The target is a YHS domain-containing protein from Stappiaceae.

Target sequence: MNIGRKFAVAAAFAIALMGQASADEVLYGKTLVNTLYSDEGVAIRGYDPVAYFTEGKPVKGSKEHHFDYKGATWVFASAHNRDLFAAHPEKYEPAYGGYCAFGAGNGYLVKTEPEAFTIVDGKLYLNYNVDVSKKFNADLHGRIALAEKNWPELKAKVSH

Starting minibinder: QEESESETERERRRREQKFQDFKQFARQGDPDNPDDIAPMRAFGELLFDDDVDFDEFLQAVRQQ

Predicted complex (target, then binder):
């Protein structure tokens, strides 16, 4: 059994049982964000998933416009964007829990940067950084096919 | 004052961030488990195009 994998999943699992949201939060929030000292399980580093589609760029959300979904808090730049997400979260949520899409295709889950995004066939993909995004885009459908193949197993290992 | 980083300093910071991101990822896996080594190698290769000896790199991670 993977000690490091087990350790991270066990911690996320324990938080989920006590905090109600930690398993999905590890997929969408705390593990991906890595980062915030006052972390609150906010998905995709607090960037508005709807704005990627409507404005074509990363836009920070505000806690004043939030929606709890899959065990993480999602924040939006407006109540309108929050309402759009709440009505159709599957339309706007990033592929692969918001983890690096290139990485998912290579068999690992790592954090992403807000600027490293691609929208393909109506789906948001995030990547580790802009350079990785360029590699992803250079063989877009091939990389997506790899990530689709790997994602169920990767998700199962994190979720436990 | 004017404290913008030089291009060389920014590149060093980016490289250091990649090392920290790799270490964080590697701590989640067991370096003695082959199923964890392949993803570590793949991510290391992504981060460091001119990859040095990965086995030496992994050994340094194991000393943590």
């Amino acid at each position: 059994m993977n000690i490091g994998r087990k350790f991270a999943v066990a911690a996320a699992f324990a938080i989920a049982l006590m905090g109600q949201a930690s398993a999905d939060e590890v997929l969408y929030g705390k593990t991906l964000v890595n980062t915030l000292y006052s972390d609150e399980g906010v998905a995709i580093r607090g960037y508005d998933p709807v704005a990627y589609f409507t404005e074509g760029k990363p836009v920070k959300g505000s806690k004043e416009h939030h929606f709890d979904y899959k065990g993480a808090t999602w924040v939006f730049a407006s109540a309108h964007n929050r309402d759009l997400f709440a009505a159709h979260p599957e339309k706007y949520e990033p592929a692969y829990g918001g983890y690096c899409a290139f990485g998912a295709g290579n068999g690992y889950l790592v954090k992403t940067e807000p600027e490293a995004f691609t929208i393909v066939d109506g789906k948001l993909y995030l990547n580790y950084n802009v350079d990785v995004s360029k590699k992803f885009n250079a063989d877009l459908h091939g990389r997506i096919a790899l990530a689709e193949k790997n994602w169920p197993e990767l998700k199962a290992k994190v979720s436990h | 004052q004017e404290e913008s980083e030089s291009e060389t300093e920014r590149e060093r910071r980016r490289r250091e961030q990649k090392f920290q991101d790799f270490k964080q990822f590697a701590r989640q896996g067991d370096p003695d488990n082959p199923d964890d080594i392949a993803p570590m190698r793949a991510f290391g290769e992504l981060l460091f195009d001119d990859d040095v000896d990965f086995d030496e790199f992994l050994q340094a991670v194991r000393q943590q």

All structures and outcomes here are computed, and none has been measured by experiment.

## Trial 1

Following Asp21Tyr/Asn33Val/Leu46Val, the target is predicted to be bound far worse than by the parent sequence (the best design so far, here the starting one). In the parent, binder Asp21 forms a salt bridge with target Lys111 and a hydrogen bond with Tyr128, while binder Leu46 rests against target Phe102 and Val132. Tyrosine removes the charge and valine shortens the hydrophobic reach. Either could matter, but the variant cannot be placed reliably on the target.

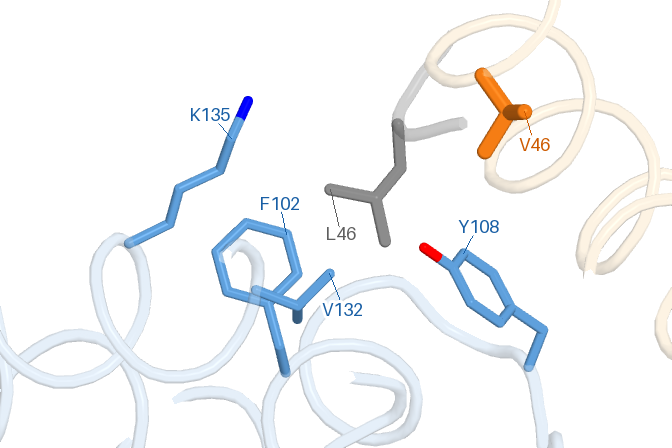
Leu46Val near target Phe102 and Val132, with the old side chain gray, the new one orange and target residues blue. These views use one predicted model apiece and draw its polar contacts as dashes; the discussion ignores those that don't recur across predictions.

## Trial 2

Computationally, the binder carrying Lys18Arg/Phe25Glu/Phe43Ile binds very unfavorably compared with the parent sequence. Binder Phe25 and Phe43 both lie against target Tyr108 and Val110. Putting a charge on this hydrophobic patch and shrinking the other side chain plausibly undermines the interface, though no dependable binding mode emerges to check.

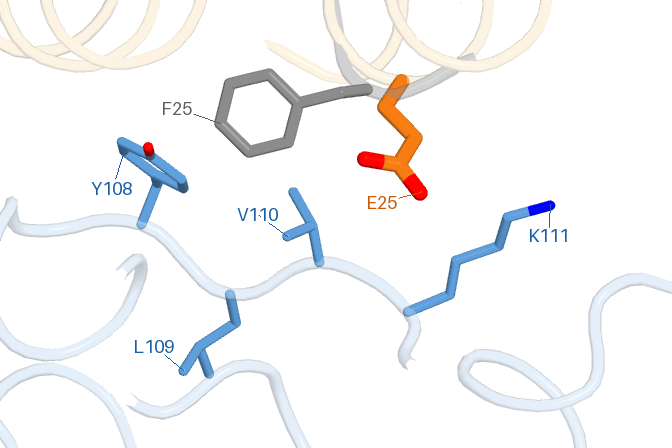
Phe25Glu beside target Tyr108 and Val110.

## Trial 3

For Gln28Asp/Leu47Ile/Asp49Trp, predicted binding is greatly weakened relative to the parent sequence. The binder shifts, its Asp28 hydrogen-bonds to target Thr31, and its Ile47 keeps the contact with target Tyr128. In the binder's loop, Trp49 merely leans on target Lys135 where aspartate formed a salt bridge. That lost charge pair may outweigh the new hydrogen bond.

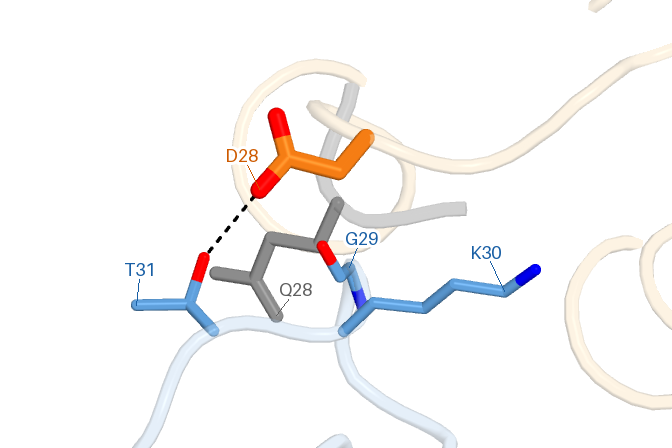
Gln28Asp near target Lys30 and Thr31.

## Trial 4

Phe25Tyr/Asn33Ser/Leu46Trp brings a steep decline in predicted affinity from the parent sequence, and the binder finds no reliable placement. Binder Asn33 has no lasting target contact to lose. The other substitutions add a hydroxyl near target Tyr108 and Val110 and a bulky ring near Phe102 and Val132, so crowding is a possible cause.

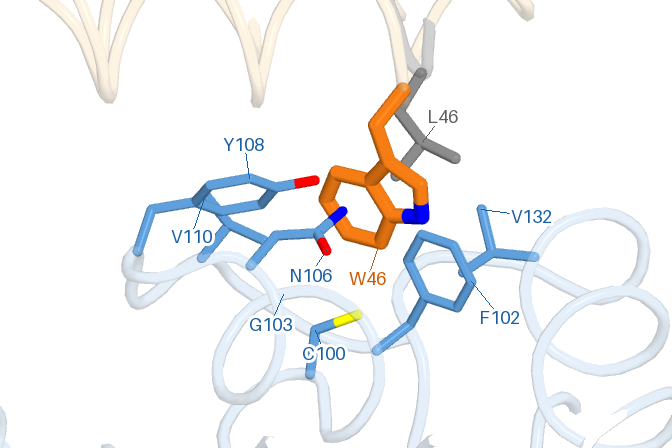
Leu46Trp among target Phe102, Tyr108 and Val132.

## Trial 5

In the model, Gln17Arg/Pro39Ile/Ala42Tyr renders the binder much less sticky toward the target. Pro39 and Ala42, on the binder's second helix, sit against target Tyr108 in the parent sequence. Tyrosine may not fit where alanine did, but without a trustworthy complex this remains a guess.

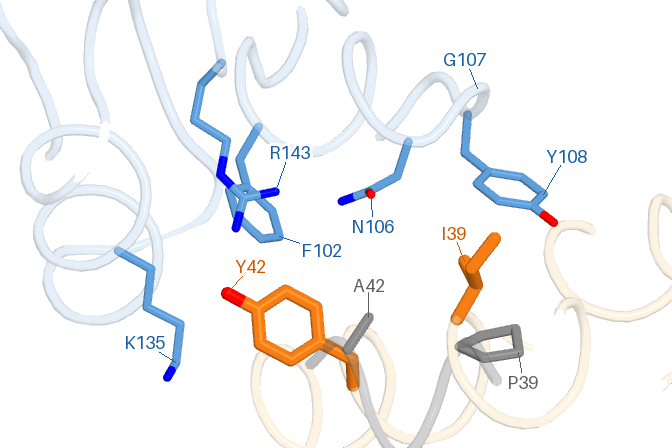
Pro39Ile and Ala42Tyr near target Asn106 and Tyr108.

## Trial 6

Under Pro39Lys/Leu46Met/Gln63Ala, the interface is predicted to become stronger, and this variant becomes the parent sequence. Binder Met46 keeps leucine's contacts with target Phe102 and Val132, extends to Cys100, Tyr108 and Tyr128, and makes a backbone hydrogen bond with Lys135. A long, flexible, unbranched side chain seems well suited to this aromatic-lined pocket.

Binder Lys39 trades proline's contact with target Tyr108 for a hydrogen bond to the Gly107 backbone, despite the like charge of nearby target Lys157. As the binder shifts, its Ala42 moves from target Tyr108 to Asn106, and its Phe43 leaves Tyr128. Binder Ala63 makes no lasting contact. The gain belongs to the three substitutions together.

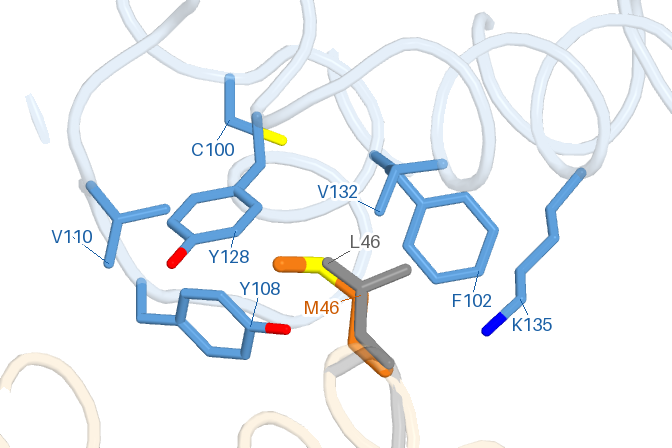
Leu46Met among target Cys100, Phe102, Tyr108, Tyr128 and Val132.

## Trial 7

Following Glu16Ala/Gln24Met/Lys39Gly, the target is expected to be bound far worse than by the parent sequence. Binder Met24 loses glutamine's contacts with target Val26 and Leu27, and binder Gly39 loses the hydrogen bond to target Gly107. Both losses may contribute, and glycine also tends to destabilize a helix.

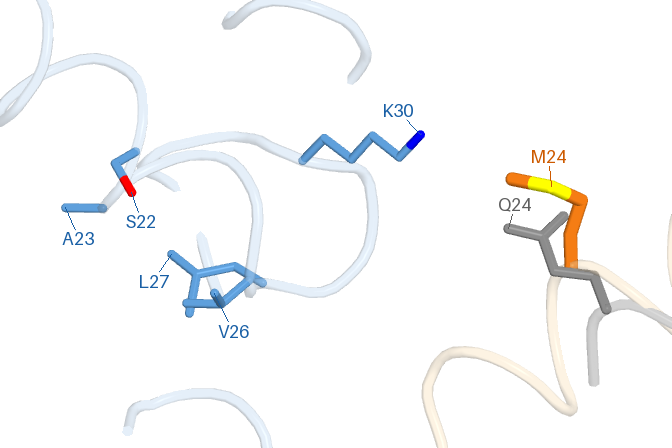
Gln24Met near target Val26 and Leu27.

## Trial 8

Computationally, the binder carrying Glu16Lys/Phe25Tyr/Asp53Ala compares very unfavorably with the parent sequence. Binder Tyr25 keeps target Tyr108 and Val110 and adds Tyr28, while the other two positions make no stable contact before or after. The binder shifts, but its contacts do not explain the drop. Both distant substitutions make the binder less negative, so the hydroxyl cannot be blamed alone.

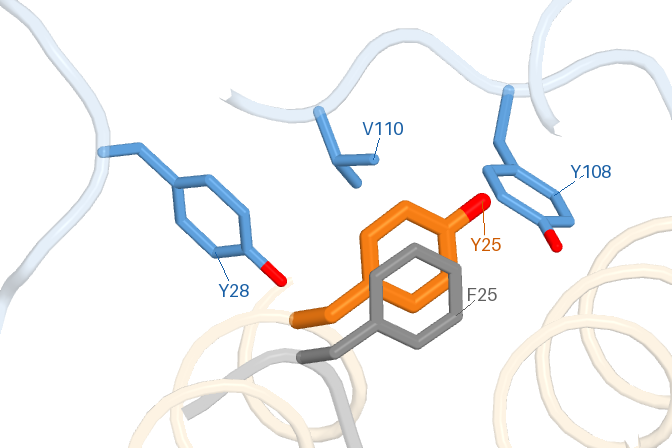
Phe25Tyr beside target Tyr28, Tyr108 and Val110.

## Trial 9

For Glu16Met/Asp21Glu/Gln28Leu, predicted binding is weakened relative to the parent sequence. Binder Glu21 still hydrogen-bonds to target Tyr128 but loses the salt bridge with Lys111, suggesting that side-chain length matters as well as charge. Binder Leu28 only grazes target Leu27, against which glutamine packed.

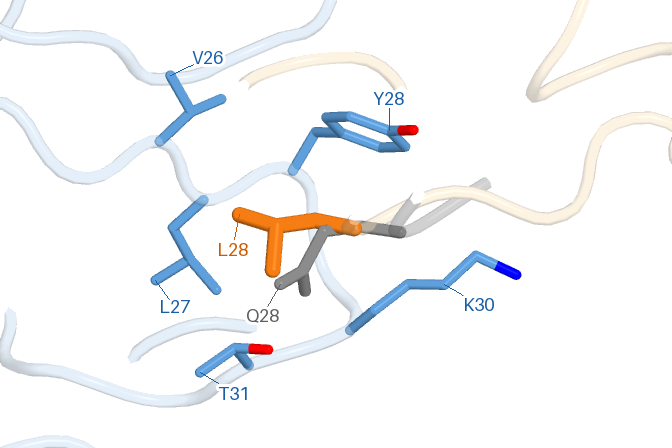
Gln28Leu near target Leu27, Tyr28 and Lys30.

## Trial 10

Gln20Arg/Val52Ile/Phe57Leu brings an improvement in predicted affinity over the parent sequence, and all three substitutions are carried forward. None of these positions holds a steady target contact before or after. The binder shifts, however, and its Gln28 gains a hydrogen bond to the backbone of target Tyr28. The benefit may be indirect, arising from how the helices settle against each other.

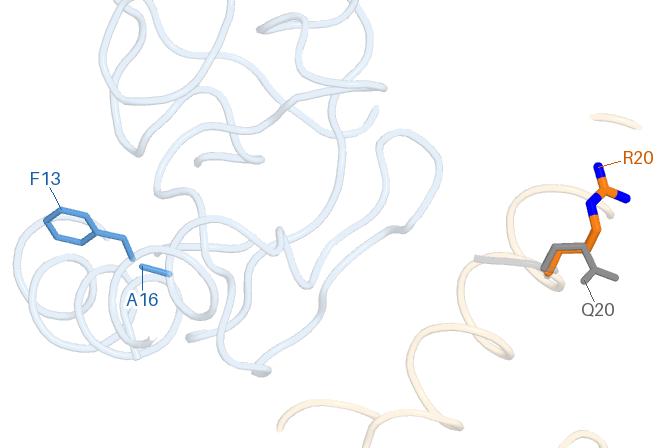
Gln20Arg with target Phe13 and Ala16.

## Trial 11

In the model, Gln17Lys/Lys39Ala/Met46Ile renders the binder far less sticky toward the target than the parent sequence. Binder Lys17 gains a salt bridge with target Glu113 and a hydrogen bond with Tyr128, though it also approaches the positive Lys111. Binder Ala39 gives up the bond to target Gly107, and the branched Ile46 retains only target Phe102 and Val132. The new polar contacts apparently cannot make up for these losses.

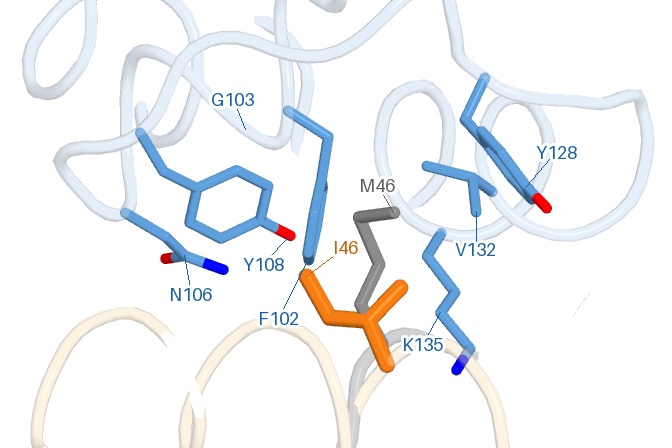
Met46Ile near target Phe102, Tyr108, Tyr128 and Val132.

## Trial 12

Under Lys18Ile/Asp21Glu/Ala42Met, the interface is predicted to become weaker than in the parent sequence. Binder Glu21 again misses target Lys111, while Met42 touches target Asn106 just as alanine did. The shifted binder gains a salt bridge from its Arg14 to target Asp131, but its Gln28 and Lys39 lose their hydrogen bonds to target Tyr28 and Gly107, probably an unfavorable trade.

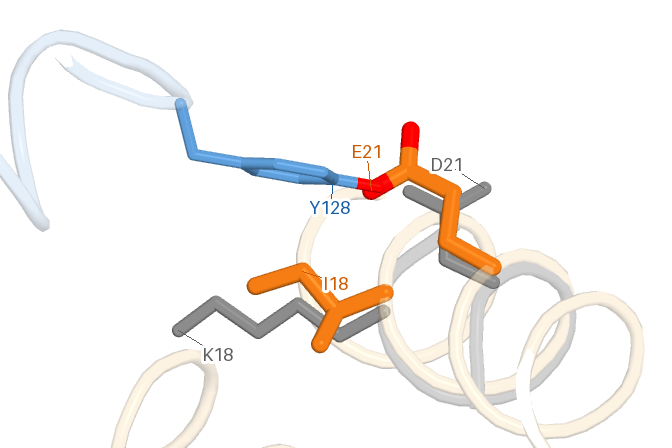
Asp21Glu and Lys18Ile near target Tyr128.

## Trial 13

Following Asp21Gly/Gln24Lys/Leu47Arg, the target is predicted to be bound far worse than by the parent sequence, with no credible binding mode. Glycine removes the binder carboxylate that engages target Lys111 and Tyr128, and arginine puts a charge where binder Leu47 rests on that same tyrosine. Disturbing both of these Tyr128 partners is a likely cause.

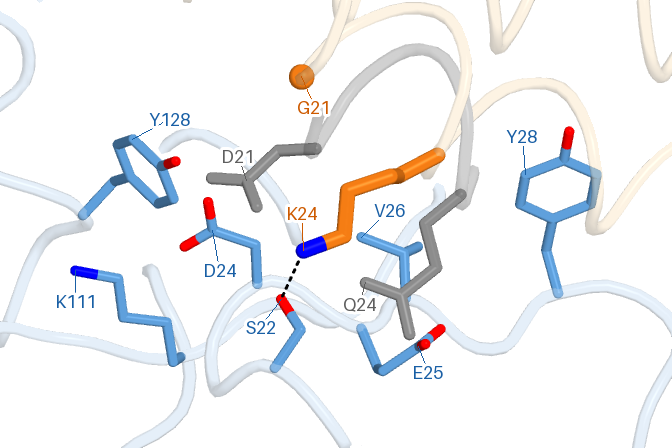
Gln24Lys and Asp21Gly near target Val26, Lys111 and Tyr128.

## Trial 14

Computationally, the binder carrying Lys18Leu/Ala42Tyr/Phe43Tyr binds much less favorably than the parent sequence and cannot be positioned with confidence. Binder Ala42 lies against target Asn106, and Phe43 against target Tyr108 and Val110. Extra bulk at the first site or a hydroxyl at the second may prevent the helix from seating.

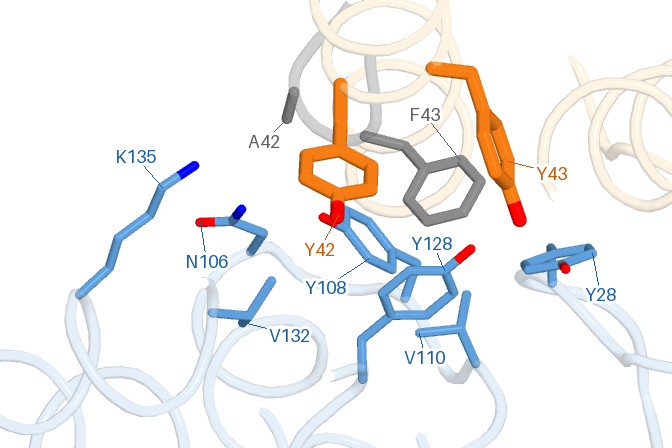
Phe43Tyr and Ala42Tyr near target Asn106, Tyr108 and Val110.

## Trial 15

For Gln24Ala/Glu45Asp/Leu47Phe, predicted binding is sharply weakened relative to the parent sequence. Binder Phe47 spreads from target Tyr128 onto Phe102, Gly103, Tyr108, Val110 and Val132, much of it surface that binder Met46 occupies in the parent. The binder moves, its Phe25 loses target Val110, and its Lys39 loses the bond to Gly107. A residue can gain contacts while the interface as a whole suffers.

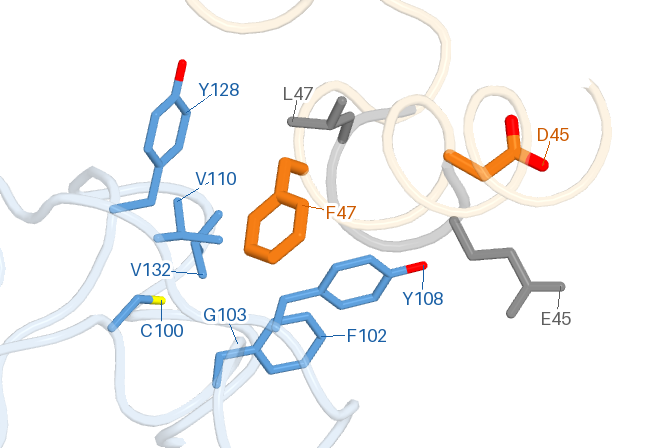
Leu47Phe and Glu45Asp near target Phe102, Tyr108, Tyr128 and Val132.

## Trial 16

Phe25Ile/Phe43Leu/Met46Tyr brings a large decline in predicted affinity from the parent sequence, and the binder docks differently. Binder Ile25 lacks phenylalanine's contact with target Tyr28, Leu43 exchanges target Val110 for Asn106, and Tyr46 packs against only target Phe102, though its backbone bond to Lys135 remains. Shape seems to matter here beyond hydrophobicity.

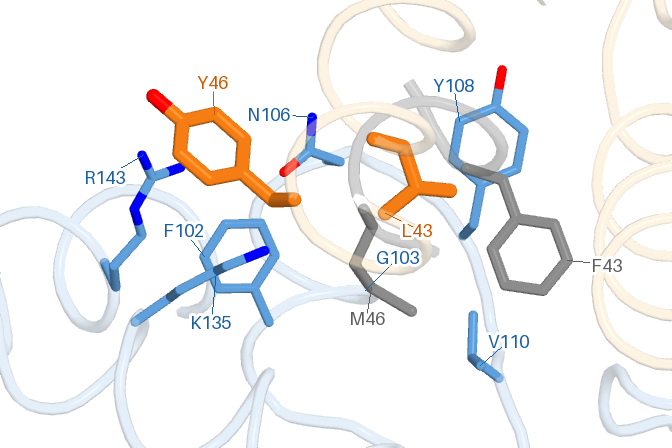
Met46Tyr and Phe43Leu near target Phe102, Asn106 and Tyr108.

## Trial 17

In the model, Asp21Glu/Phe25Leu/Phe43Met renders the binder much less sticky toward the target than the parent sequence. Binder Glu21 once more lacks the salt bridge to target Lys111. Binder Leu25 moves to target Tyr128 and Met43 to target Leu27 and Val110, so both leave Tyr108. The two phenylalanine rings may be what holds the binder in register over that tyrosine.

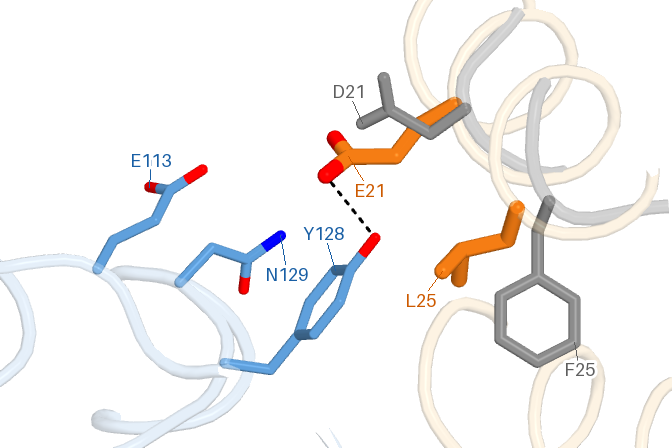
Phe25Leu and Asp21Glu near target Glu113, Tyr128 and Asn129.

## Trial 18

Under Gln24Arg/Gln28Pro/Asp49Gly, the interface is predicted to become far weaker than in the parent sequence. Binder Arg24 gains a salt bridge with target Glu25, but Gly49 loses the one with target Lys135. Binder Pro28 cannot make glutamine's hydrogen bonds to the backbone of target Val26 and Tyr28, and may distort the first helix. Binder Phe25 also slides off target Tyr28 and Tyr108.

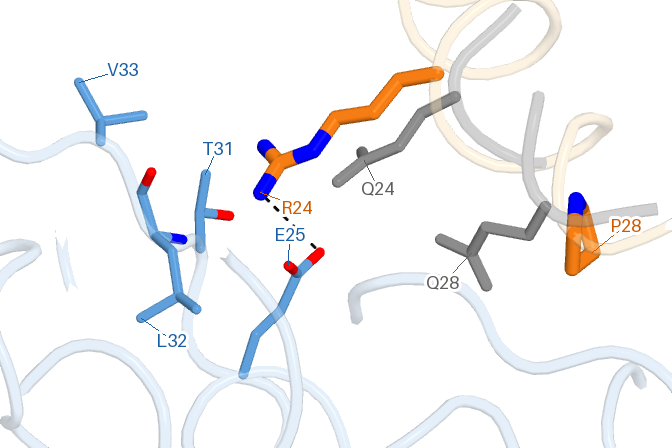
Gln28Pro and Gln24Arg near target Glu25 and Thr31.

## The final design

The best design is that of trial 10, carrying Gln20Arg/Pro39Lys/Leu46Met/Val52Ile/Phe57Leu/Gln63Ala. Its interface is confidently modelled, and it is predicted to bind far better than the starting minibinder.

Final sequence: QEESESETERERRRREQKFRDFKQFARQGDPDNPDDIAKMRAFGEMLFDDDIDFDELLQAVRAQ

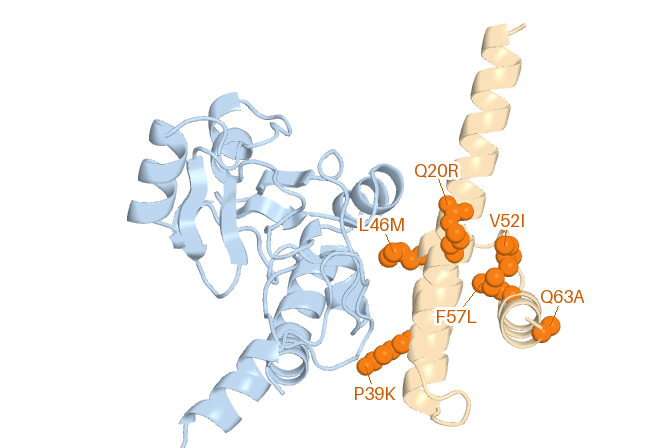
The final complex, with the target pale blue, the binder pale orange and side chains that differ from the start as orange spheres.

## What this target wants

Every trial changes three residues at once, so preferences at single positions are inferences. The predictions favor a hydrophobic center with closely matched shapes. Binder Phe25 and Phe43 cover target Tyr108 and Val110, the flexible Met46 reaches among target Cys100, Phe102, Tyr108, Tyr128 and Val132, and Leu47 rests on Tyr128. A small alanine at binder position 42 suits the contact with target Asn106.

Around this center, they favor polar side chains of the proper reach. Binder Asp21 pairs with target Lys111 and Tyr128, and Asp49 with target Lys135. Binder Gln28 and Lys39 hydrogen-bond to the target backbone, the first at Val26 and Tyr28 and the second at Gly107.

The predictions argue against replacing either central phenylalanine, even with tyrosine, and against branched or aromatic residues at binder position 46. They also disfavor bulk at 42, a ring or charge at 47, lengthening Asp21 to glutamate, and giving up the polar side chains at 21, 28, 39 or 49. A new contact seems of little value when it displaces these established ones.